The target is a fimbrial-type adhesion domain-containing protein from Enterobacteriaceae, and the binder is a 66-residue miniprotein.

Target sequence: MNKSIIGLVVSTLFMVANVHAEDTSAVVSIAGSVTGSADITASCTVNVSKTMINLSTDVTNLREQGTAELPSETIQLTMSGDQGCEDLILAGRIAYKFTGVADEATGEVLANTDTSEEAAQGVGVGLYDFSGNAVDLDDNTYNATVAAAILGFNLVKLTGQTPTQGNVKSALTIEVERL
Starting binder, the first template: QYTIDLDDAEDAPERLLDALLADDSDDERPVRLRNRRTGFAIDFYVKPRADAERARKFLIAVLEAQ

Co-folded model of the target and the binder:
Amino acid sequence: MNKSIIGLVVSTLFMVANVHAEDTSAVVSIAGSVTGSADITASCTVNVSKTMINLSTDVTNLREQGTAELPSETIQLTMSGDQGCEDLILAGRIAYKFTGVADEATGEVLANTDTSEEAAQGVGVGLYDFSGNAVDLDDNTYNATVAAAILGFNLVKLTGQTPTQGNVKSALTIEVERL
Amino acid sequence: QYTIDLDDAEDAPERLLDALLADDSDDERPVRLRNRRTGFAIDFYVKPRADAERARKFLIAVLEAQ
């Protein structure tokens, strides 16, 4: 029934209650059986077709963030690894996670992190899925499949701001997310 | 609407480009890319002449990902 630590349970209650009579501690004895699979040992790697993207547009052509549009630049993503990774991909348990410095207007797109006097204002970098739908950094996971994915990029106008011409710098991190 | 079958798409990027450049409408056109073998499909809109080169480039990227 109990382990050889019954005396320690009594001592523990005494030490926990040293401040107030209202504080109580409890020992819960748990018994059960575990049946099931071992944890799947898996190693997944995100592969990207490009590590640098150059974007350029006229300030008058900027569309507001969150608008579905045809991306001007794309990268190809693949998820690969050992058999465990492939099993998880097929089970729908592996995703891409997109992270970066988010814009100050809504947090949905990548911020311009250029701090120089030449920095564009009111401009960010939007991400787009295969359908041209805006990727939201607040809801930033996309299931991986055995097929390659395409991630698109555009310069965008930030909501409620007036864009100016200038330089844009940004960075995106693409991670493996287990679901 | 322009429909591109990705599973049988020889010369499709250039044909899409030519079609969009020839379309003098100011209105957006729906475009569908589909792979009937896999069930993949994507829909988007283009302004014909304005987006023609971008649409060609995007279709190439989608085809390479298939």

Every structure and every binding outcome described here comes from computation, not from an experiment.

Are the substitutions A55D and V62I, both on the binder's helix 2, expected to increase its affinity for the target?

Prediction: No; a decrease is expected, so the template stays as it is. In the template, A55 makes only slight contact with target L70, while V62 packs against target I150. With both changes, the model no longer places either residue reliably. One inference is that D55 brings a charge close to greasy L70, though the pair doesn't show which substitution matters more.

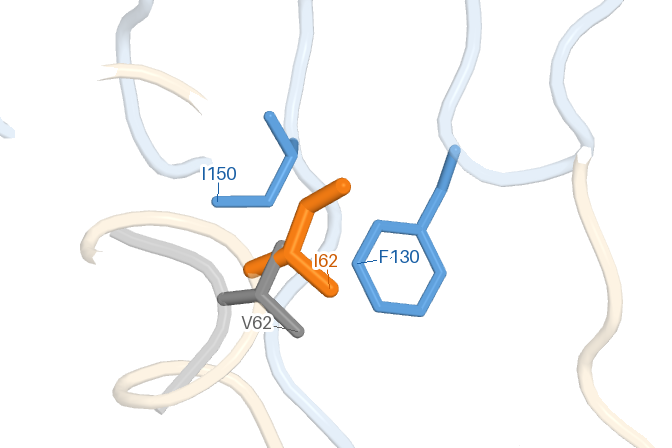
Close-up of V62I near target F130 and I150, with the old side chain in gray, the new one in orange and the target's residues in blue. These views use one predicted model apiece and draw its polar contacts as dashes; the text goes by what most predictions agree on, which may be fewer bonds.

Evaluate R54A with A55Y, neighbors on helix 2: better binder, worse binder, or equivalent?

Prediction: Worse binder; the template is kept. The side chain of R54 hydrogen-bonds to the backbone of target L70 and lies against L70, P71 and S72. Alanine is too short and nonpolar to replace that, which may explain the drop. Neither new residue has a dependable modelled position, so a part played by Y55 can't be excluded.

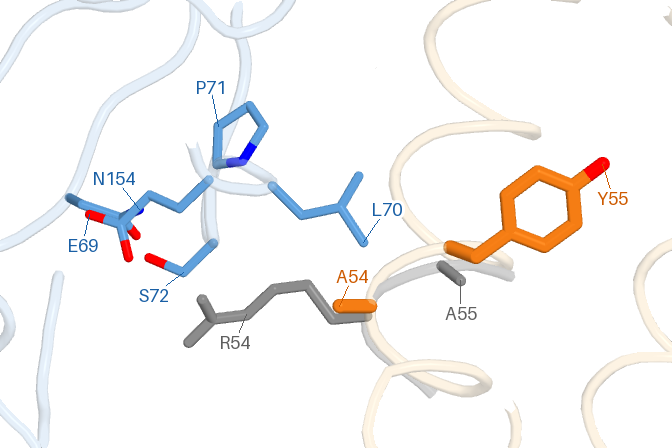
Close-up of R54A and A55Y with target E69, L70, P71, S72 and N154.

What is the expected binding outcome of E28R, in a loop, together with F40Y, on strand 3, relative to the template?

Prediction: Likely comparable to the template, which doesn't change. E28 has only a faint contact with target R63, and R28 has no lasting one, plausibly because two positive charges repel. Position 40 grazes target F130 either way. Elsewhere, binder R54 gains a salt bridge with target E69 but loses its packing on P71, and F58 gains contact with F130.

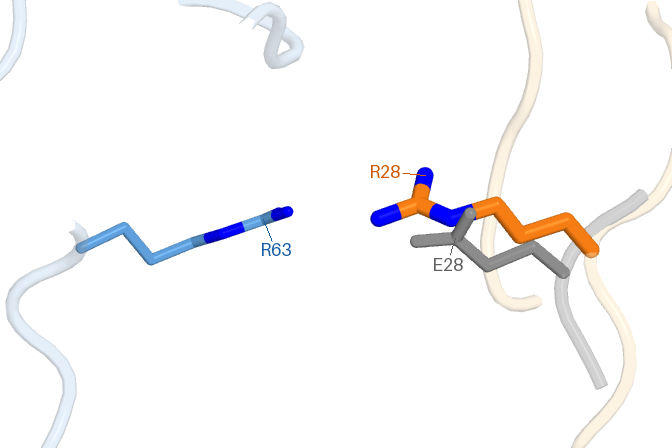
Close-up of E28R beside target R63.

How do F40Y and A65K, the second near the end of helix 2, affect this binder compared with the template?

Prediction: The new design probably underperforms the template, which is retained. A65 is a small residue resting against target A148 and I150. Lysine is long and charged, a poor match for those nonpolar neighbors, and that is a reasonable inference for the loss. Neither new residue is placed with confidence, and the two substitutions aren't separated here.

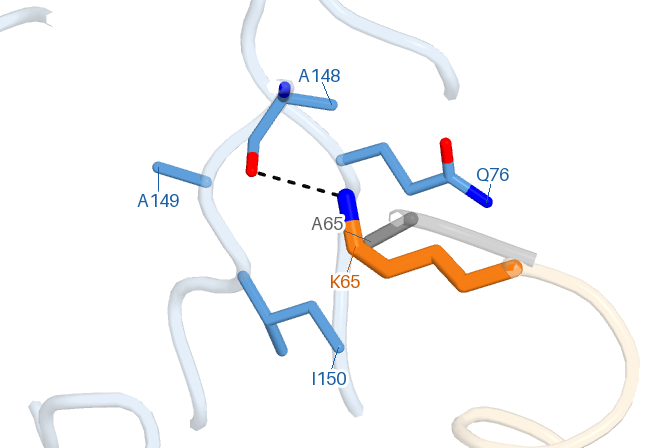
Close-up of A65K with target Q76, A148, A149 and I150.

Classify the effect of I42Y and Y45V, both on strand 3, on binding to the target: increased, decreased, or unchanged?

Prediction: Increased, and by a large margin. Both substitutions are carried forward into a new template. I42 touches only target S131, whereas Y42 reaches F130, S131 and G132, perhaps because its ring is larger. Residue 45 goes from no steady contact to a backbone-backbone hydrogen bond with L70, and D43 gains one with S131. D51 now meets L70, and A65 meets Q76. Some helix contacts disappear: R54 with P71 and S72, and V62 with I150. The gain belongs to the pair.

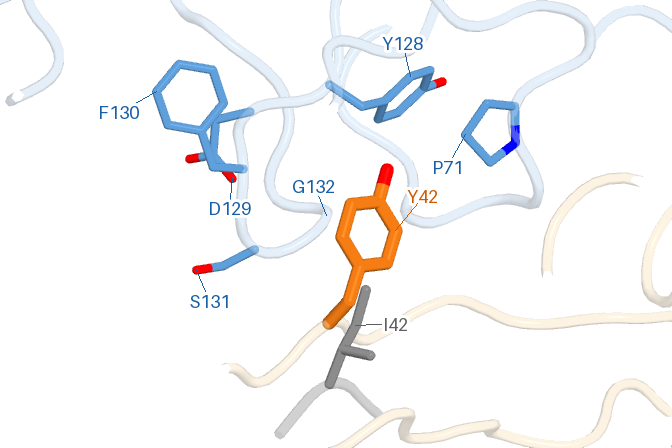
Close-up of I42Y with target P71, Y128, D129, F130, S131 and G132.

If it isn't too much trouble, could you say whether E28H and F58I are likely to hurt the interaction with the target?

Prediction: Yes, they likely hurt it badly, and the template stands. In this template, E28 forms a salt bridge with target R63, and F58 on helix 2 fills a site made by L70, P71 and T74. Isoleucine has no aromatic ring to cover that site, a likely contributor. Both new residues lack a trustworthy modelled position, so the blame remains shared.

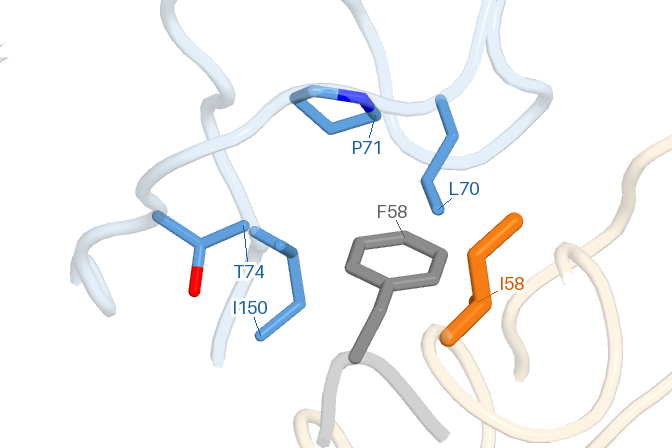
Close-up of F58I with target L70, P71, T74 and I150.

Are Y42F and A55S expected to increase the affinity of the binder for the target?

Prediction: No; a large decrease is expected, and the template is unchanged. Y42 packs against target F130, S131 and G132, and A55 lightly meets L70. Y42F removes just a hydroxyl, while A55S adds one. The template's contacts show no hydrogen bond from the Y42 side chain, and the new residues aren't confidently placed, so the contacts don't explain so large a drop.

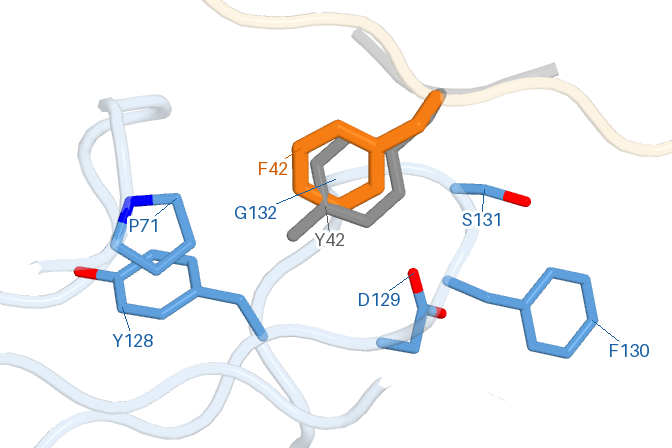
Close-up of Y42F with target P71, Y128, D129, F130, S131 and G132.

Evaluate F44L, on strand 3, with K57Y, on helix 2: better binder, worse binder, or equivalent?

Prediction: Worse binder, by a wide margin; the template remains. L44 still packs against target L70, as F44 does. K57, however, forms a salt bridge with target E73, and Y57 finds no steady partner. Losing that pairing of opposite charges is a plausible cause, although the smaller residue at 44 may also contribute.

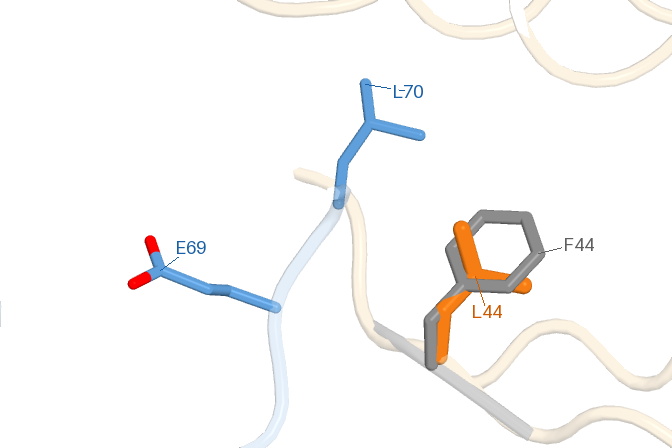
Close-up of F44L with target E69 and L70.

What is the expected binding outcome of E28V and R54E relative to the template?

Prediction: Likely impaired, so the template is kept. V28 can't form the salt bridge that E28 makes with target R63. E54 loses the side-chain hydrogen bond to the backbone of L70 and keeps only a slight touch there. Y42 gains contact with P71, and F44 with E69. The inference is that this added packing doesn't repay the two lost polar contacts.

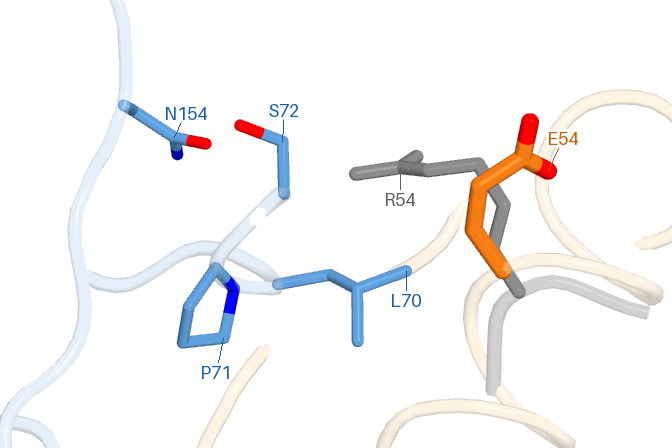
Close-up of R54E with target L70, P71, S72 and N154.

How do A41G, on strand 3, and F58Y, on helix 2, affect this binder compared with the template?

Prediction: The design probably underperforms the template by a large margin, and the template stays. Y58 still packs against target L70, P71 and T74. G41 keeps a faint contact with S131 but loses the one with F130. The bigger changes lie elsewhere: D43 and V45 lose their backbone hydrogen bonds with S131 and L70, and D51 leaves L70. Those losses fit the drop, but the contacts don't show which substitution causes them.

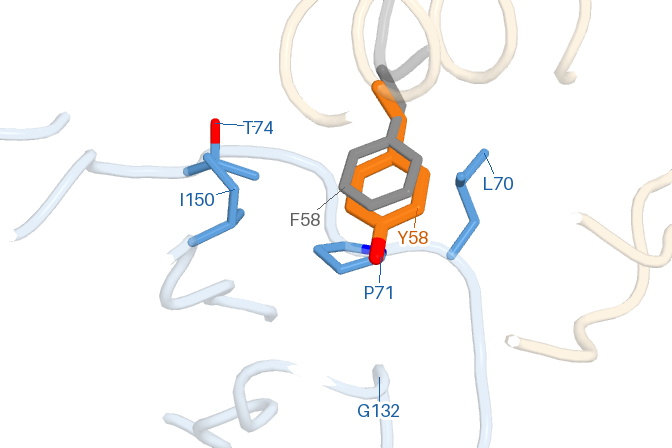
Close-up of F58Y with target L70, P71, T74, G132 and I150.

Classify the effect of D43N, on strand 3, and F58Y on binding to the target: increased, decreased, or unchanged?

Prediction: Decreased, strongly; the template doesn't change. Y58 again keeps all three of its target neighbors. N43 loses the backbone-backbone hydrogen bond with S131, V45 loses the one with L70, and A65 exchanges Q76 for A148. F58Y now appears in two poor designs, so its extra polar hydroxyl is a suspect, but never an isolated one.

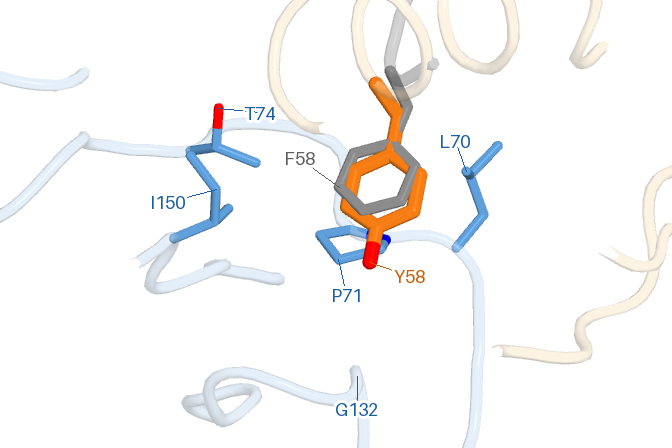
Close-up of F58Y, here paired with D43N, with target L70, P71, T74, G132 and I150.

Could you let me know, if it isn't too much trouble, whether R54M and A65G, both on helix 2, are likely to hurt the interaction with the target?

Prediction: Yes, they likely hurt it severely, and the template holds. R54 hydrogen-bonds through its side chain to the backbone of target L70 and also packs there, while A65 sits against Q76 and I150. Methionine has no charge and is poorly suited to that hydrogen bond, a likely part of the loss. Neither new residue is modelled reliably, so A65G may matter too.

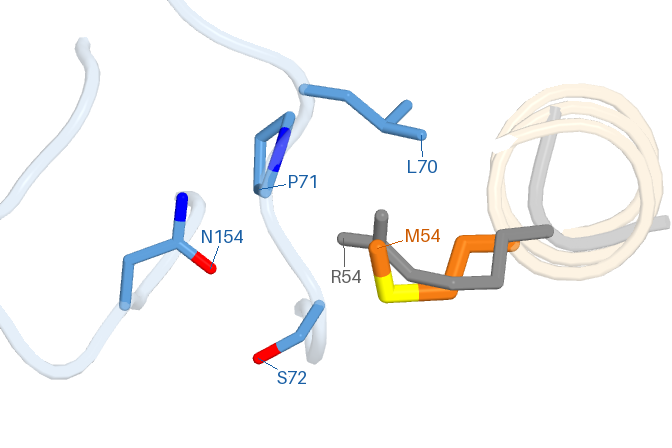
Close-up of R54M with target L70, P71, S72 and N154.

Are F40Y and D43Y, both on strand 3, expected to increase the affinity of the binder for the target?

Prediction: Yes, an increase is expected, and both substitutions pass into a new template. F40 only brushes target F130, whereas the side chain of Y40 hydrogen-bonds to the backbone of F130, which the added hydroxyl plausibly allows. Y43 keeps the backbone-backbone hydrogen bond with S131 that D43 makes. The pair earns the gain together.

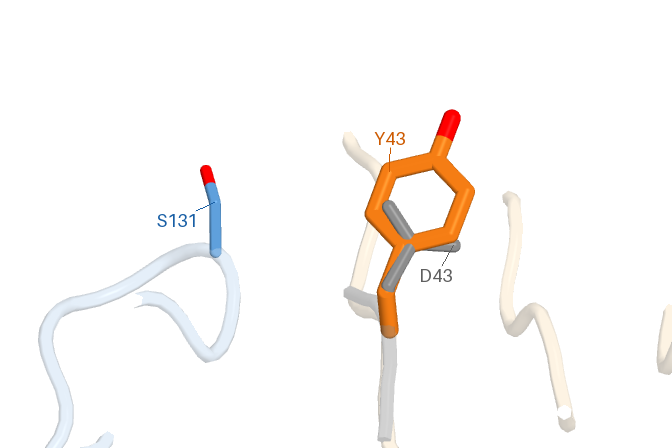
Close-up of D43Y beside target S131.

Evaluate Y42Q with A55Q: better binder, worse binder, or equivalent?

Prediction: Worse binder, by far; the template is retained. Y42 packs against target F130, S131 and G132, and glutamine has no aromatic ring to do the same, a reasonable inference for the loss. A55Q also puts a longer, polar side chain near L70. Neither glutamine has a dependable position in the model.

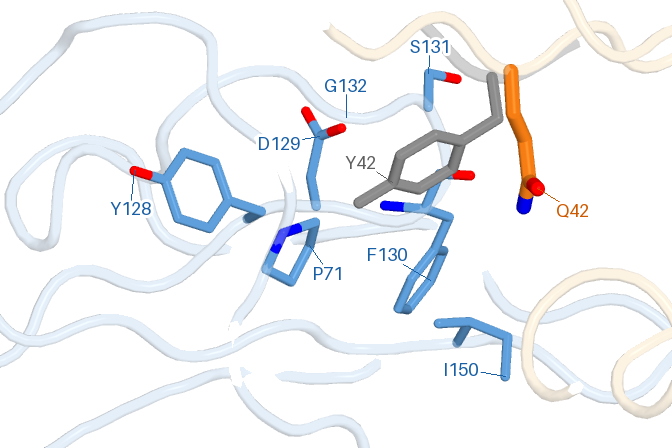
Close-up of Y42Q, the variant laid onto the earlier design's pose, with target P71, Y128, D129, F130, S131, G132 and I150.

What is the expected binding outcome of A55I and A65Q, both on helix 2, relative to the template?

Prediction: Likely much impaired, and the template stays, even though both residues gain contacts. I55 packs against target L70. Q65 hydrogen-bonds through its side chain to the backbone of A148 and keeps I150, though it loses Q76. T38 gains A147, and Y40 gains packing on F130 and A149. Yet Y40 loses its hydrogen bond to F130, Y42 loses G132, and V45 loses its backbone bond with L70. Perhaps the larger side chains shift the binder away from its strand contacts.

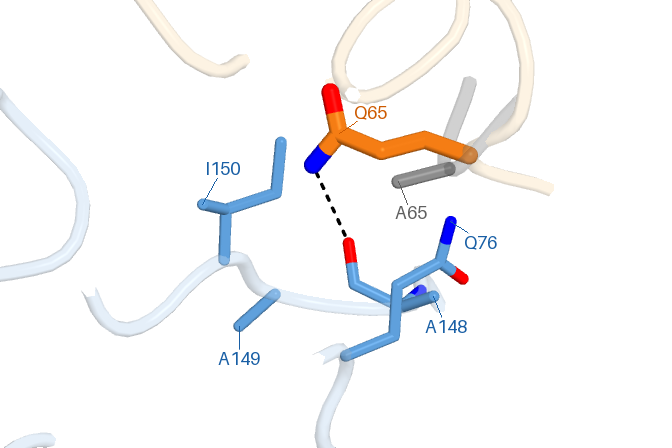
Close-up of A65Q with target Q76, A148, A149 and I150.

How do Y40L and V45I, both on strand 3, affect this binder compared with the template?

Prediction: The design probably falls far short of the template, which is kept. L40 has no hydroxyl, so it can't make the side-chain hydrogen bond to the backbone of target F130, and only a light contact remains. I45 packs against R63 and A68 but gives up the backbone-backbone bond with L70. F44 gains E69. The lost hydrogen bonds are the likelier explanation.

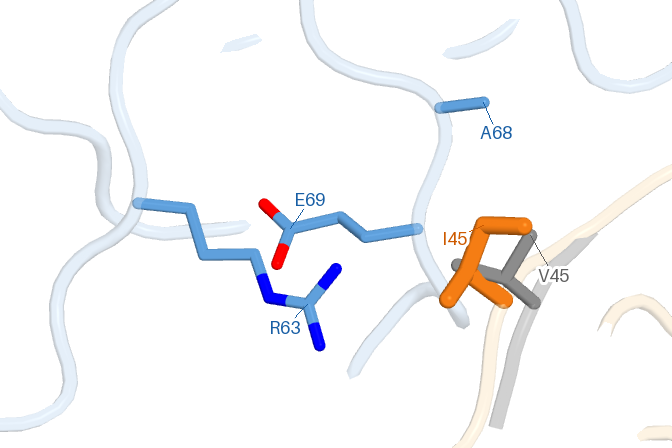
Close-up of V45I with target R63, A68 and E69.

Classify the effect of Y42F and V45Y, both on strand 3, on binding to the target: increased, decreased, or unchanged?

Prediction: Decreased, by a large margin; the template is unchanged. Y42 packs against target F130, S131 and G132, and V45 shares a backbone-backbone hydrogen bond with L70. Neither replacement is placed with confidence. V45Y restores the starting residue, and Y42F has now failed with two different partners, but the contacts don't reveal why the tyrosine hydroxyl would matter.

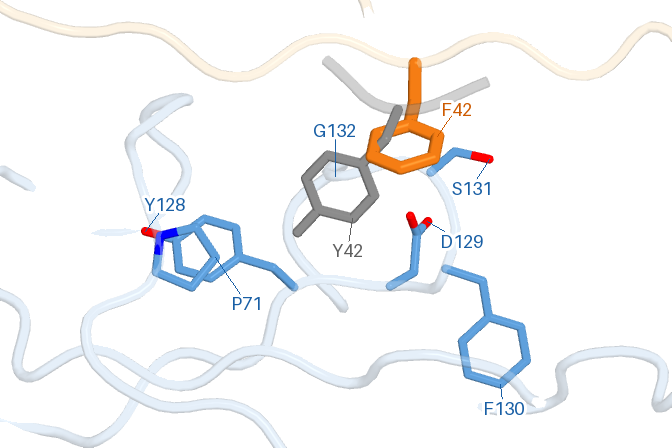
Close-up of Y42F, the variant laid onto the earlier design's pose, with target P71, Y128, D129, F130, S131 and G132.

Would you mind saying whether F44L and F58L, on strand 3 and helix 2, are likely to hurt the interaction with the target?

Prediction: Yes, they likely hurt it greatly, and the template stays. L44 moves from target L70 to F130, and L58 keeps L70 and P71 but exchanges T74 for F130. R54 gains a salt bridge with E69, the K57 side chain a hydrogen bond to the backbone of S72, and the Y43 backbone a hydrogen bond to S131. Against that, E28 loses R63, Y40 its hydrogen bond to F130, and Y42 its contact with S131. Leucine's lack of a flat aromatic ring may underlie the shift.

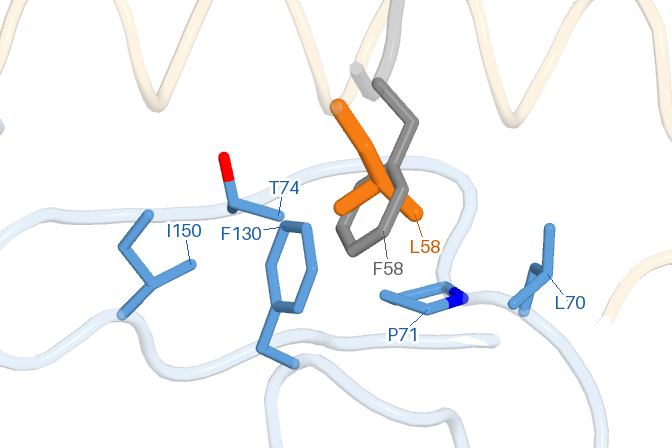
Close-up of F58L with target L70, P71, T74, F130 and I150.

The best design is therefore the template carrying I42Y, Y45V, F40Y and D43Y, predicted to bind far better than the starting binder.

Final binder: QYTIDLDDAEDAPERLLDALLADDSDDERPVRLRNRRTGYAYYFVVKPRADAERARKFLIAVLEAQ

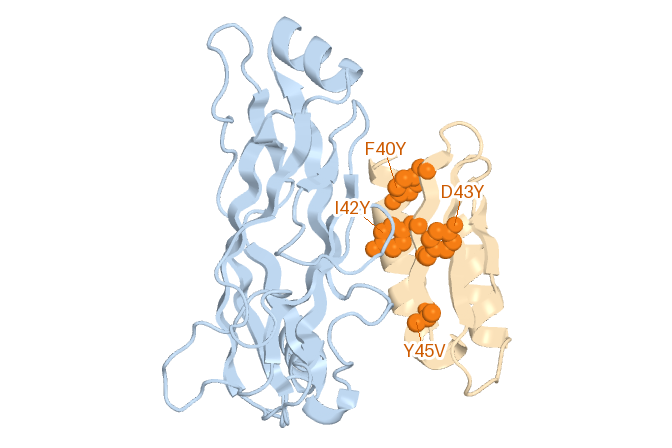
The whole final complex, with the target in pale blue, the binder in pale orange, and the side chains that differ from the start as orange spheres.

What does this target want from a binder? The predictions favor a strand that runs along target L70 and F130 to G132, backed by a helix over L70 to T74. On the strand, they favor tyrosine at 42, where both phenylalanine and glutamine appear only in much poorer designs. Tyrosine at 40 helps in the final combination, but it showed no gain in two earlier pairings. At 43 and 45, keeping the backbone hydrogen bonds seems to matter most, with tyrosine and valine the best choices seen. Phenylalanine is the safer choice at 44.

On the helix, the predictions favor phenylalanine at 58, arginine at 54 to reach the backbone of L70, and lysine at 57 to pair with E73. In the loop, glutamate at 28 suits R63, though its value is less certain, since E28R was roughly neutral in the starting context. Alanine looks best at 55 and 65, where every replacement tried, small or large, belongs to a poorer design. Most substitutions came in pairs, so these are preferences rather than proven single effects. The pattern to avoid is trading the strand's hydrogen bonds or the helix's charged contacts for a little extra packing.